# Designing a nanobody against an archaeal tRNA methyltransferase

The target was tRNA(Phe) 7-((3-amino-3-carboxypropyl)-4-demethylwyosine(37)-N(4))-methyltransferase from Methanopyri.

Target sequence: MHWEGEKRRRLKELERAIERGEVDEAAIPVLETLNSFEEYCTTSSCSGRVVVLHEPEVGDKIGSEFVAKWHEPPEPEEVREAVLKAPEEGITWVKAQPPLFHVMCRDLEAAVRLRNIASEAGFKASSIRSVKSSKVIVEILGGERMDVPAKVNGKLTLREKAWDSVVALCNDILRSGHERLSRLVEALKGLSR

Starting nanobody, numbered sequentially along the chain: QVKLEESGGGLVQAGGSLRLSCAASGRTLSIFVMGWFRQTPGKERELVAAIYMHTDITHYADSVKGRFTISRDNAKSTVYLQMNSLKPEDTAVYYCAAGLNLRFAKYWGPGTQVTVSS

A model of the two together, with the target as the first chain:
Amino acid sequence: MHWEGEKRRRLKELERAIERGEVDEAAIPVLETLNSFEEYCTTSSCSGRVVVLHEPEVGDKIGSEFVAKWHEPPEPEEVREAVLKAPEEGITWVKAQPPLFHVMCRDLEAAVRLRNIASEAGFKASSIRSVKSSKVIVEILGGERMDVPAKVNGKLTLREKAWDSVVALCNDILRSGHERLSRLVEALKGLSR
Amino acid sequence: QVKLEESGGGLVQAGGSLRLSCAASGRTLSIFVMGWFRQTPGKERELVAAIYMHTDITHYADSVKGRFTISRDNAKSTVYLQMNSLKPEDTAVYYCAAGLNLRFAKYWGPGTQVTVSS
């Protein structure tokens, strides 16, 4: 009842999120595969994104805000416009972020197995995130990322010609992350034994 | 909204074969698994076979292992149940079901009768 009831509730939430268009289609095969095993239940997902993030000071997570997010490759103009709209004080970043999944695991043994399989499939930053209150959460996380300080105290750091190149690299990382999802699906099939 | 339609049922002699089809139409992103249940009068529906849409992982009831095969056609959102070496005990209404999880399947077909005579 405890585990099965919780998984049922989480799957209903996932179904609603899919219906609302809140789940990346590229993440669907991973979500299906993980939820097909009794001992795993996904709680969040992202297939990767490009973001414009503003920090009032370096490392100020509390004051940080997302100015823009893209789950599909943005045009360089869109990224540049978002950076220009961000607050002048502090640092405005352009980031390419890897795919991420949070998975509730029935026990620690299941969590270790999942983390190891994900790491072997190229998701090297994967970890057991939490064991509090009998809750074991695995974070599956890709290792490819890019962080570019694009505006610092109101001054752009990139020449106008550099925007195409920087955004192209961010988009390559996004596409590489999507391609790795297929490898992850194949590796996760190994959880059936 | 998703709609399921079965076809392929009918009357067959013991030892014979039938192939059931189930086509899904509509918005299918939330369909992770499709499968077949069967029901005889006065009994609850029982899972016969299931297939996951992205991994092809399959599950079969013990009573049909080795005789039935579930498969799918990626391009058409269609699932097939090949039923070989049919026995009178396989007589039932067969229902296609789909969703994120078949324990709580959201979508059901209207059912198709399979009758196996001795």

All structures and binding changes described here were computed, not measured.

## Mutant 1: L29M+Y52P

Introducing L29M+Y52P gave much looser predicted binding. The binder's Leu29, in CDR1, had rested against target Glu25, and its Tyr52, in CDR2, against target Glu32 and Ser36. The mutant could not be placed reliably on the target. Proline removes the aromatic ring and restricts the backbone, making it a plausible cause, although the changes were not tested separately.

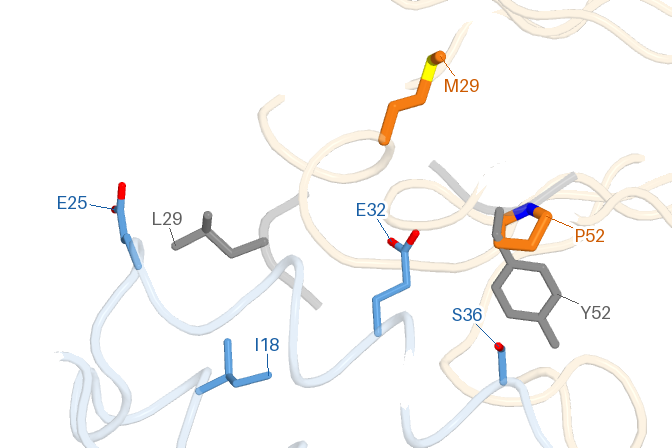
L29M+Y52P overlaid on the earlier pose, with old side chains gray, new ones orange, and target Ile18, Glu25, Glu32 and Ser36 blue. Dashes in these pictures mark polar contacts in a single prediction; the discussion ignores those that don't recur across predictions.

## Mutant 2: S30K+F104Y

The binder was altered by S30K+F104Y, and its modelled grip tightened. In CDR1, Ser30 had touched only target Ile18, whereas Lys30 also formed salt bridges with Glu15 and Glu19 on the same helix. In CDR3, Tyr104 kept the phenylalanine's contact with target Arg8 and added Leu11. Either change could have helped, and both were carried forward.

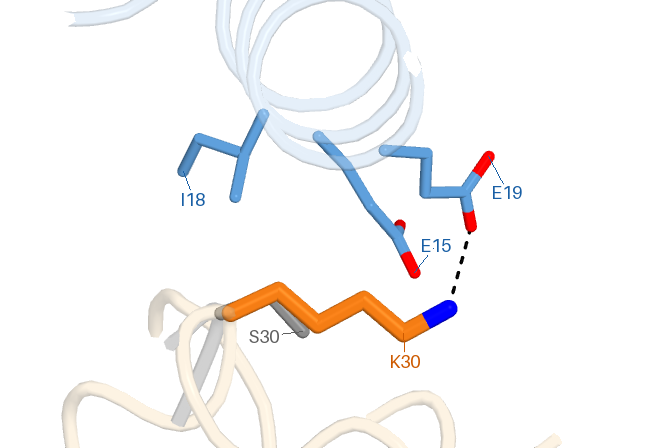
S30K beside target Glu15, Ile18 and Glu19.

## Mutant 3: M53W+Y104D

The binder with M53W+Y104D was expected to bind far less avidly than the best design so far. Met53, in CDR2, had made a backbone hydrogen bond to target Glu32, while Tyr104 had covered target Arg8 and Leu11. No convincing complex emerged. Tryptophan may have been too bulky, or the small, charged aspartate a poor cover for leucine.

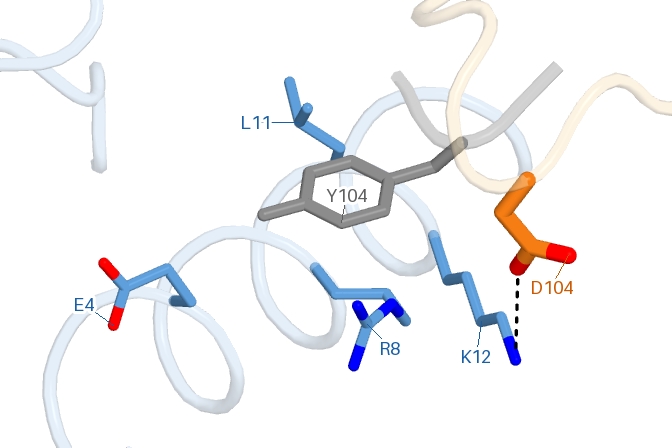
Y104D near target Glu4, Arg8, Leu11 and Lys12.

## Mutant 4: F32R+Y104E

With F32R+Y104E, the predictions suggested far weaker binding. Phe32, in CDR1, had lain against target Leu14, Ile18, Ile28, Leu31 and Glu32, a largely hydrophobic patch on the helices. The mutant had no dependable pose. Both changes replaced a contacting ring with a charge, which is costly to bury against nonpolar side chains.

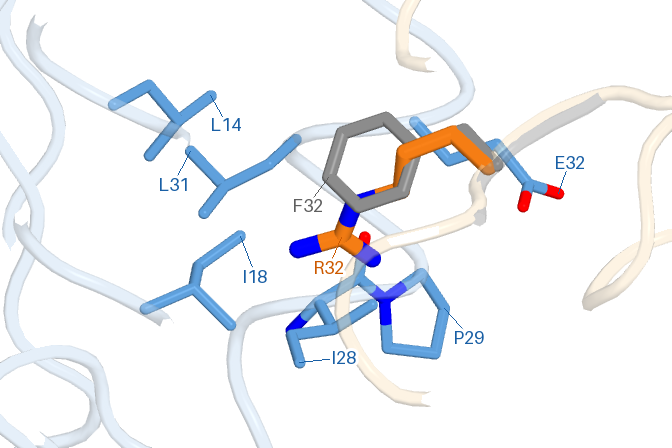
F32R overlaid on the earlier pose, among target Leu14, Ile18, Ile28, Leu31 and Glu32.

## Mutant 5: M53L+Y104F

Incorporating M53L+Y104F left predicted affinity about the same. Leu53 preserved the hydrogen bond to target Glu32, as a backbone interaction can when the side chain changes. Phe104 still covered target Arg8 and Leu11 and also reached Glu4, suggesting that the tyrosine hydroxyl was dispensable. Neither change was kept.

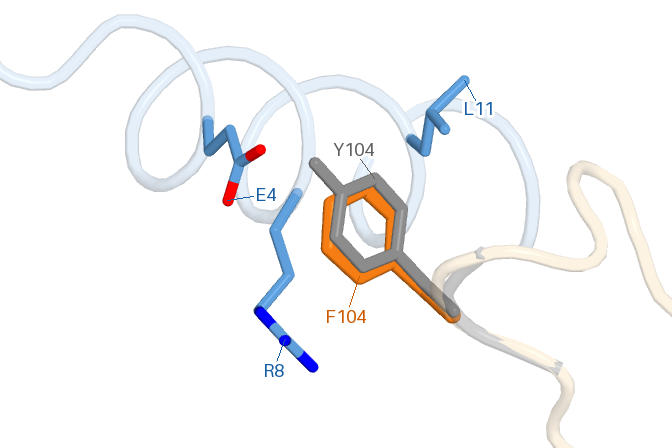
Y104F beside target Glu4, Arg8 and Leu11.

## Mutant 6: F32V+Y52H

Predicted affinity for the F32V+Y52H mutant fell sharply, and its position on the target was uncertain. Valine is hydrophobic, but was perhaps too short to span the patch that Phe32 had filled between target Leu14 and Leu31. Histidine likewise offered a smaller ring than Tyr52 had presented to target Glu32 and Ser36.

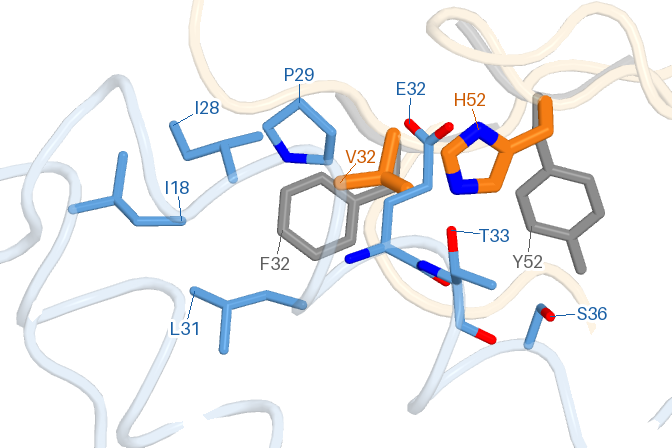
F32V+Y52H overlaid on the earlier pose, near target Ile18, Ile28, Leu31, Glu32 and Ser36.

## Mutant 7: F32Q+Y104V

Introducing F32Q+Y104V loosened computed binding greatly and left no trustworthy pose. Glutamine brought a polar amide to the position facing the target's hydrophobic patch, and valine shortened the side chain that had covered target Arg8 and Leu11. Neither was charged, so the loss of broad aromatic surfaces was a likely explanation.

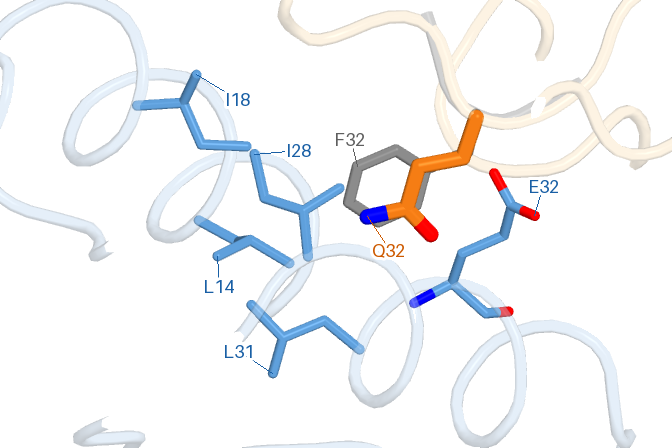
F32Q overlaid on the earlier pose, among target Leu14, Ile18, Ile28 and Leu31.

## Mutant 8: L100E+Y104E

The changes L100E+Y104E greatly loosened the binder's predicted grip. Leu100, in CDR3, had nestled against target Leu11, Leu14 and Glu15, with Tyr104 sharing Leu11. The mutant found no well-defined binding position. Two carboxylates probably suited this leucine-rich helix face poorly, and Glu100 may also have been repelled by target Glu15.

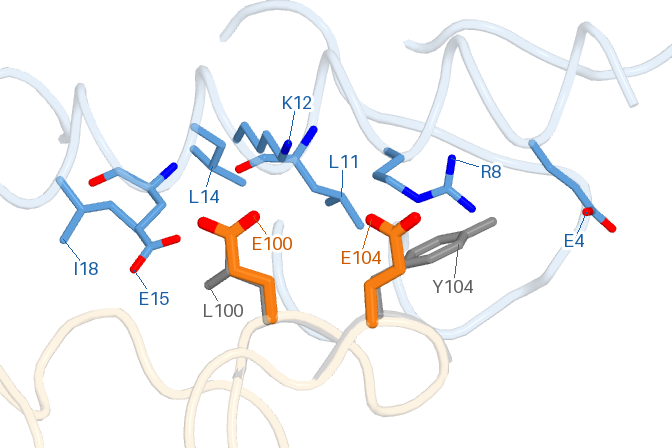
L100E+Y104E near target Arg8, Leu11, Leu14 and Glu15.

## Mutant 9: L29P+H54R

The binder with L29P+H54R was predicted to bind much less avidly than the best design so far. Leu29 had contacted target Ile18, Glu25 and Ile28. His54, in CDR2, had touched target Ile28 and Pro29 and hydrogen-bonded to Glu32. No reliable new contacts could be assigned. Arginine could in principle pair with Glu32, so distortion of CDR1 by proline was the likelier, though unproven, cause.

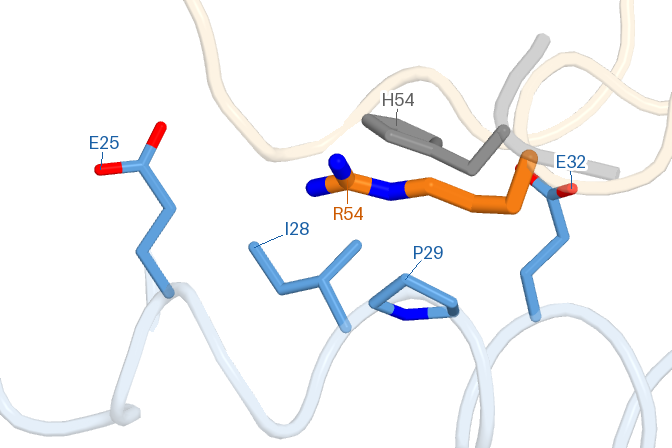
H54R overlaid on the earlier pose, near target Glu25, Ile28, Pro29 and Glu32.

## Mutant 10: T55K+Y104R

With T55K+Y104R, the modelled binder bound far less avidly and lacked a credible pose. Thr55, in CDR2, had hydrogen-bonded to target Glu32 through both backbone and side chain. Lysine may have been too long for that site, while Arg104 put a positive charge where tyrosine had lain against target Arg8.

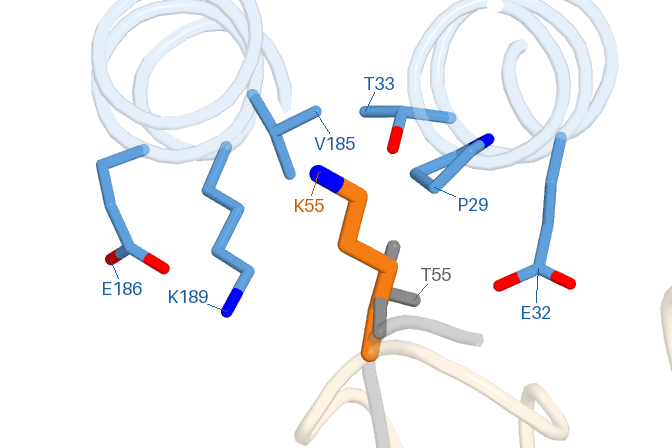
T55K overlaid on the earlier pose, near target Glu32, Thr33 and Lys189.

## Mutant 11: K30T+L102I

Incorporating K30T+L102I boosted predicted affinity. Thr30 still touched target Glu15 and Ile18 but gave up the lysine's salt bridges. Position 102, in CDR3, had no persistent target contact with either side chain. Elsewhere, Tyr104 gained target Lys7, and Met53 lost its backbone bond to target Glu32. These contacts did not readily explain the gain, but the salt bridges at position 30 were evidently not essential. Both changes were carried forward.

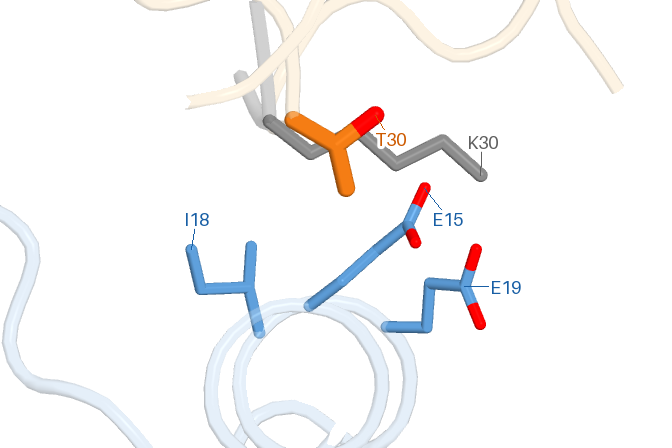
K30T beside target Glu15, Ile18 and Glu19.

## Mutant 12: T30N+T55Y

Predicted affinity for the T30N+T55Y mutant dropped steeply, with no clear binding mode. Thr55 had been hydrogen-bonded to target Glu32 and Lys189, and a large ring may not have fitted between them. Asparagine at position 30 also lacked the threonine methyl group, which could have suited target Ile18.

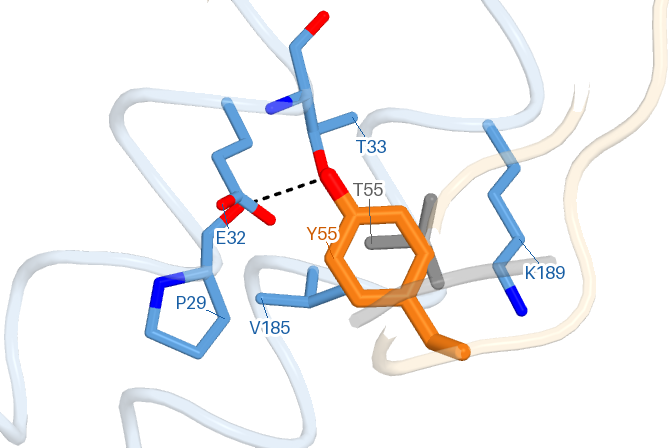
T55Y near target Pro29, Glu32, Thr33 and Lys189.

## Mutant 13: T55Q+K106Y

Introducing T55Q+K106Y gave much looser computed binding. Gln55 kept the backbone bond to target Glu32 but exchanged its side-chain bond for one to Thr33 and lost Lys189. In CDR3, Lys106 had formed a salt bridge with target Glu15. Tyr106 instead lay against Leu11, Lys12 and Glu15 and hydrogen-bonded to the Lys12 backbone. The new contacts apparently did not compensate for those lost.

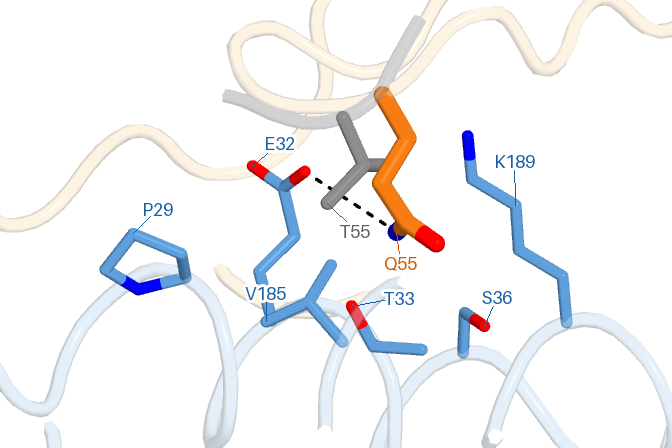
T55Q near target Glu32, Thr33, Ser36 and Lys189.

## Mutant 14: Y52H+T55D

The binder was altered by Y52H+T55D, and its predicted grip weakened greatly. His52 retained target Glu32 but lost Ser36. Asp55 kept a backbone bond to target Glu32, still touched Lys189 and gained a hydrogen bond to Thr33, but placed its negative charge close to Glu32. That repulsion, the smaller ring at position 52, or both may have outweighed the return of the backbone bond from Met53 to target Glu32.

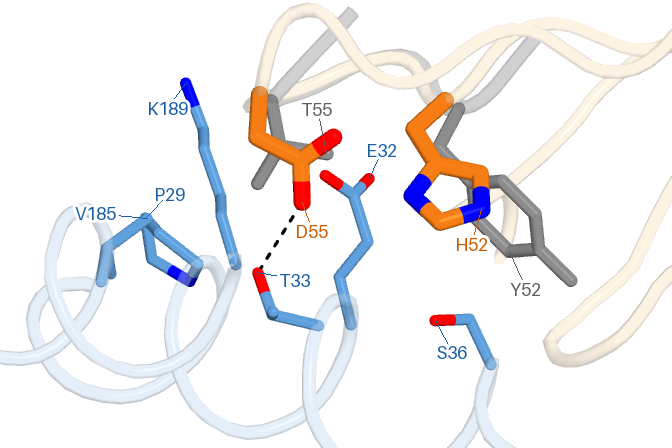
Y52H+T55D near target Glu32, Thr33, Ser36 and Lys189.

## Mutant 15: H54R+Y104F

The binder with H54R+Y104F was expected to bind more avidly than the best design so far. Arg54 lost target Ile28, kept Pro29 and the backbone bond to Glu32, and replaced the histidine's side-chain hydrogen bond with a salt bridge to Glu32. Phe104 stayed on target Arg8 and Leu11, trading Lys7 for Lys12.

The rest of CDR2 rearranged its contacts. Tyr52 and Thr55 released target Glu32, Thr55 touched Thr33 and hydrogen-bonded to Ser36, and Ile57 reached Phe37 in a target loop. Since Y104F had been part of the neutral mutant 5, arginine was the likelier contributor, although it was never tested alone. Both changes were carried forward.

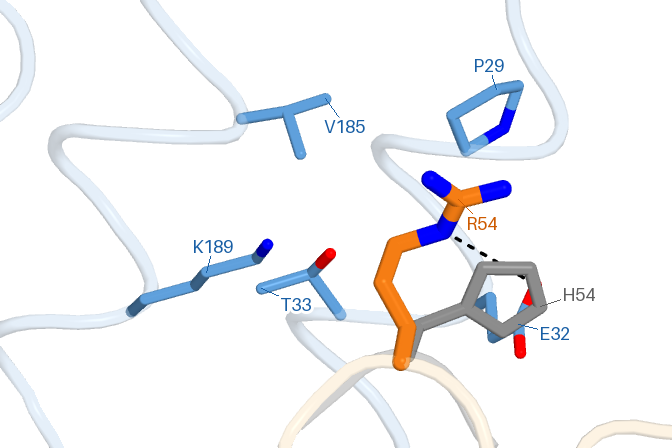
H54R with the old binder overlaid on the new pose, near target Pro29, Glu32 and Thr33.

## Mutant 16: R27G+R54E

With R27G+R54E, the predictions pointed to less avid binding. Arg27, in CDR1, had only grazed target Ile18, Glu19 and Glu25, and glycine made no lasting contact. Glu54 kept the backbone bond to target Glu32, touched Val185 and formed a salt bridge with Lys189, but now faced Glu32 with a like charge. Thr30 also lost target Glu15. The charge reversal plausibly contributed, as may the flexibility of glycine, and neither change was kept.

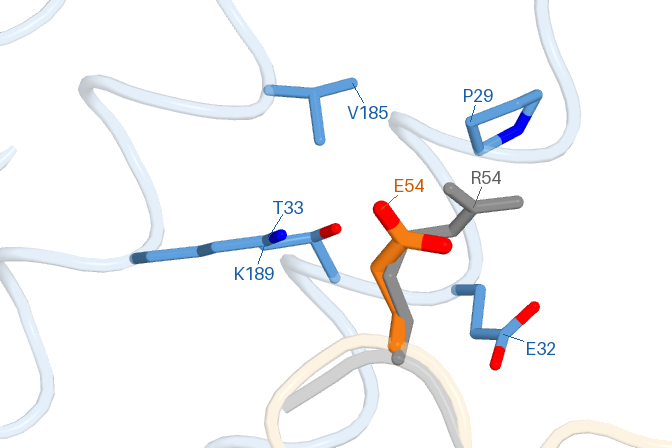
R54E near target Glu32, Val185 and Lys189.

## What the predictions favored

The best design overall was mutant 15, which had a confidently modelled interface and was predicted to bind far better than the starting nanobody. It differed by S30T+H54R+L102I, position 104 having returned to phenylalanine.

Final sequence: QVKLEESGGGLVQAGGSLRLSCAASGRTLTIFVMGWFRQTPGKERELVAAIYMRTDITHYADSVKGRFTISRDNAKSTVYLQMNSLKPEDTAVYYCAAGLNIRFAKYWGPGTQVTVSS

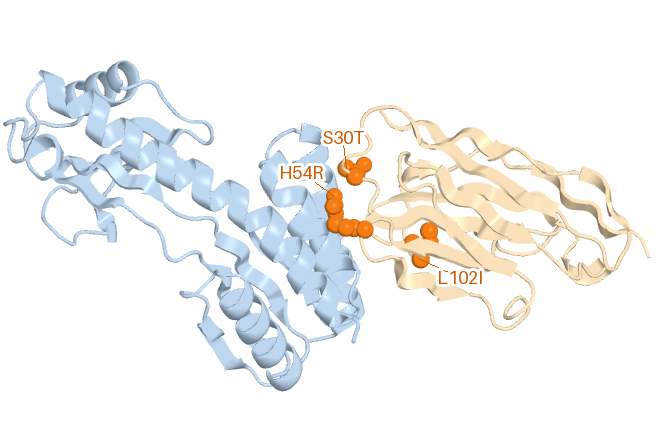
The final complex, with the target pale blue, the binder pale orange and side chains that differ from the start as orange spheres.

The predictions favored hydrophobic cover for the target's helices: binder Phe32 on Ile18, Ile28 and Leu31, Leu100 on Leu11 and Leu14, and phenylalanine or tyrosine at position 104 on Arg8 and Leu11. Binder Leu29 and Thr30 extended this surface, with no need for a charge at position 30.

Around it, they favored positive partners for the target's glutamates, with binder Arg54 at Glu32 and Lys106 near Glu15 and Glu19. Beside target Ser36, they favored binder Tyr52 and the compact, hydrogen-bonding Thr55.

Because changes came in pairs, individual blame remained uncertain. The predictions nevertheless argued against proline at binder positions 29 and 52, smaller or nonaromatic replacements at 32, 52 and 104, a charge at 100, long or bulky side chains at 55, and acidic residues facing target Glu32.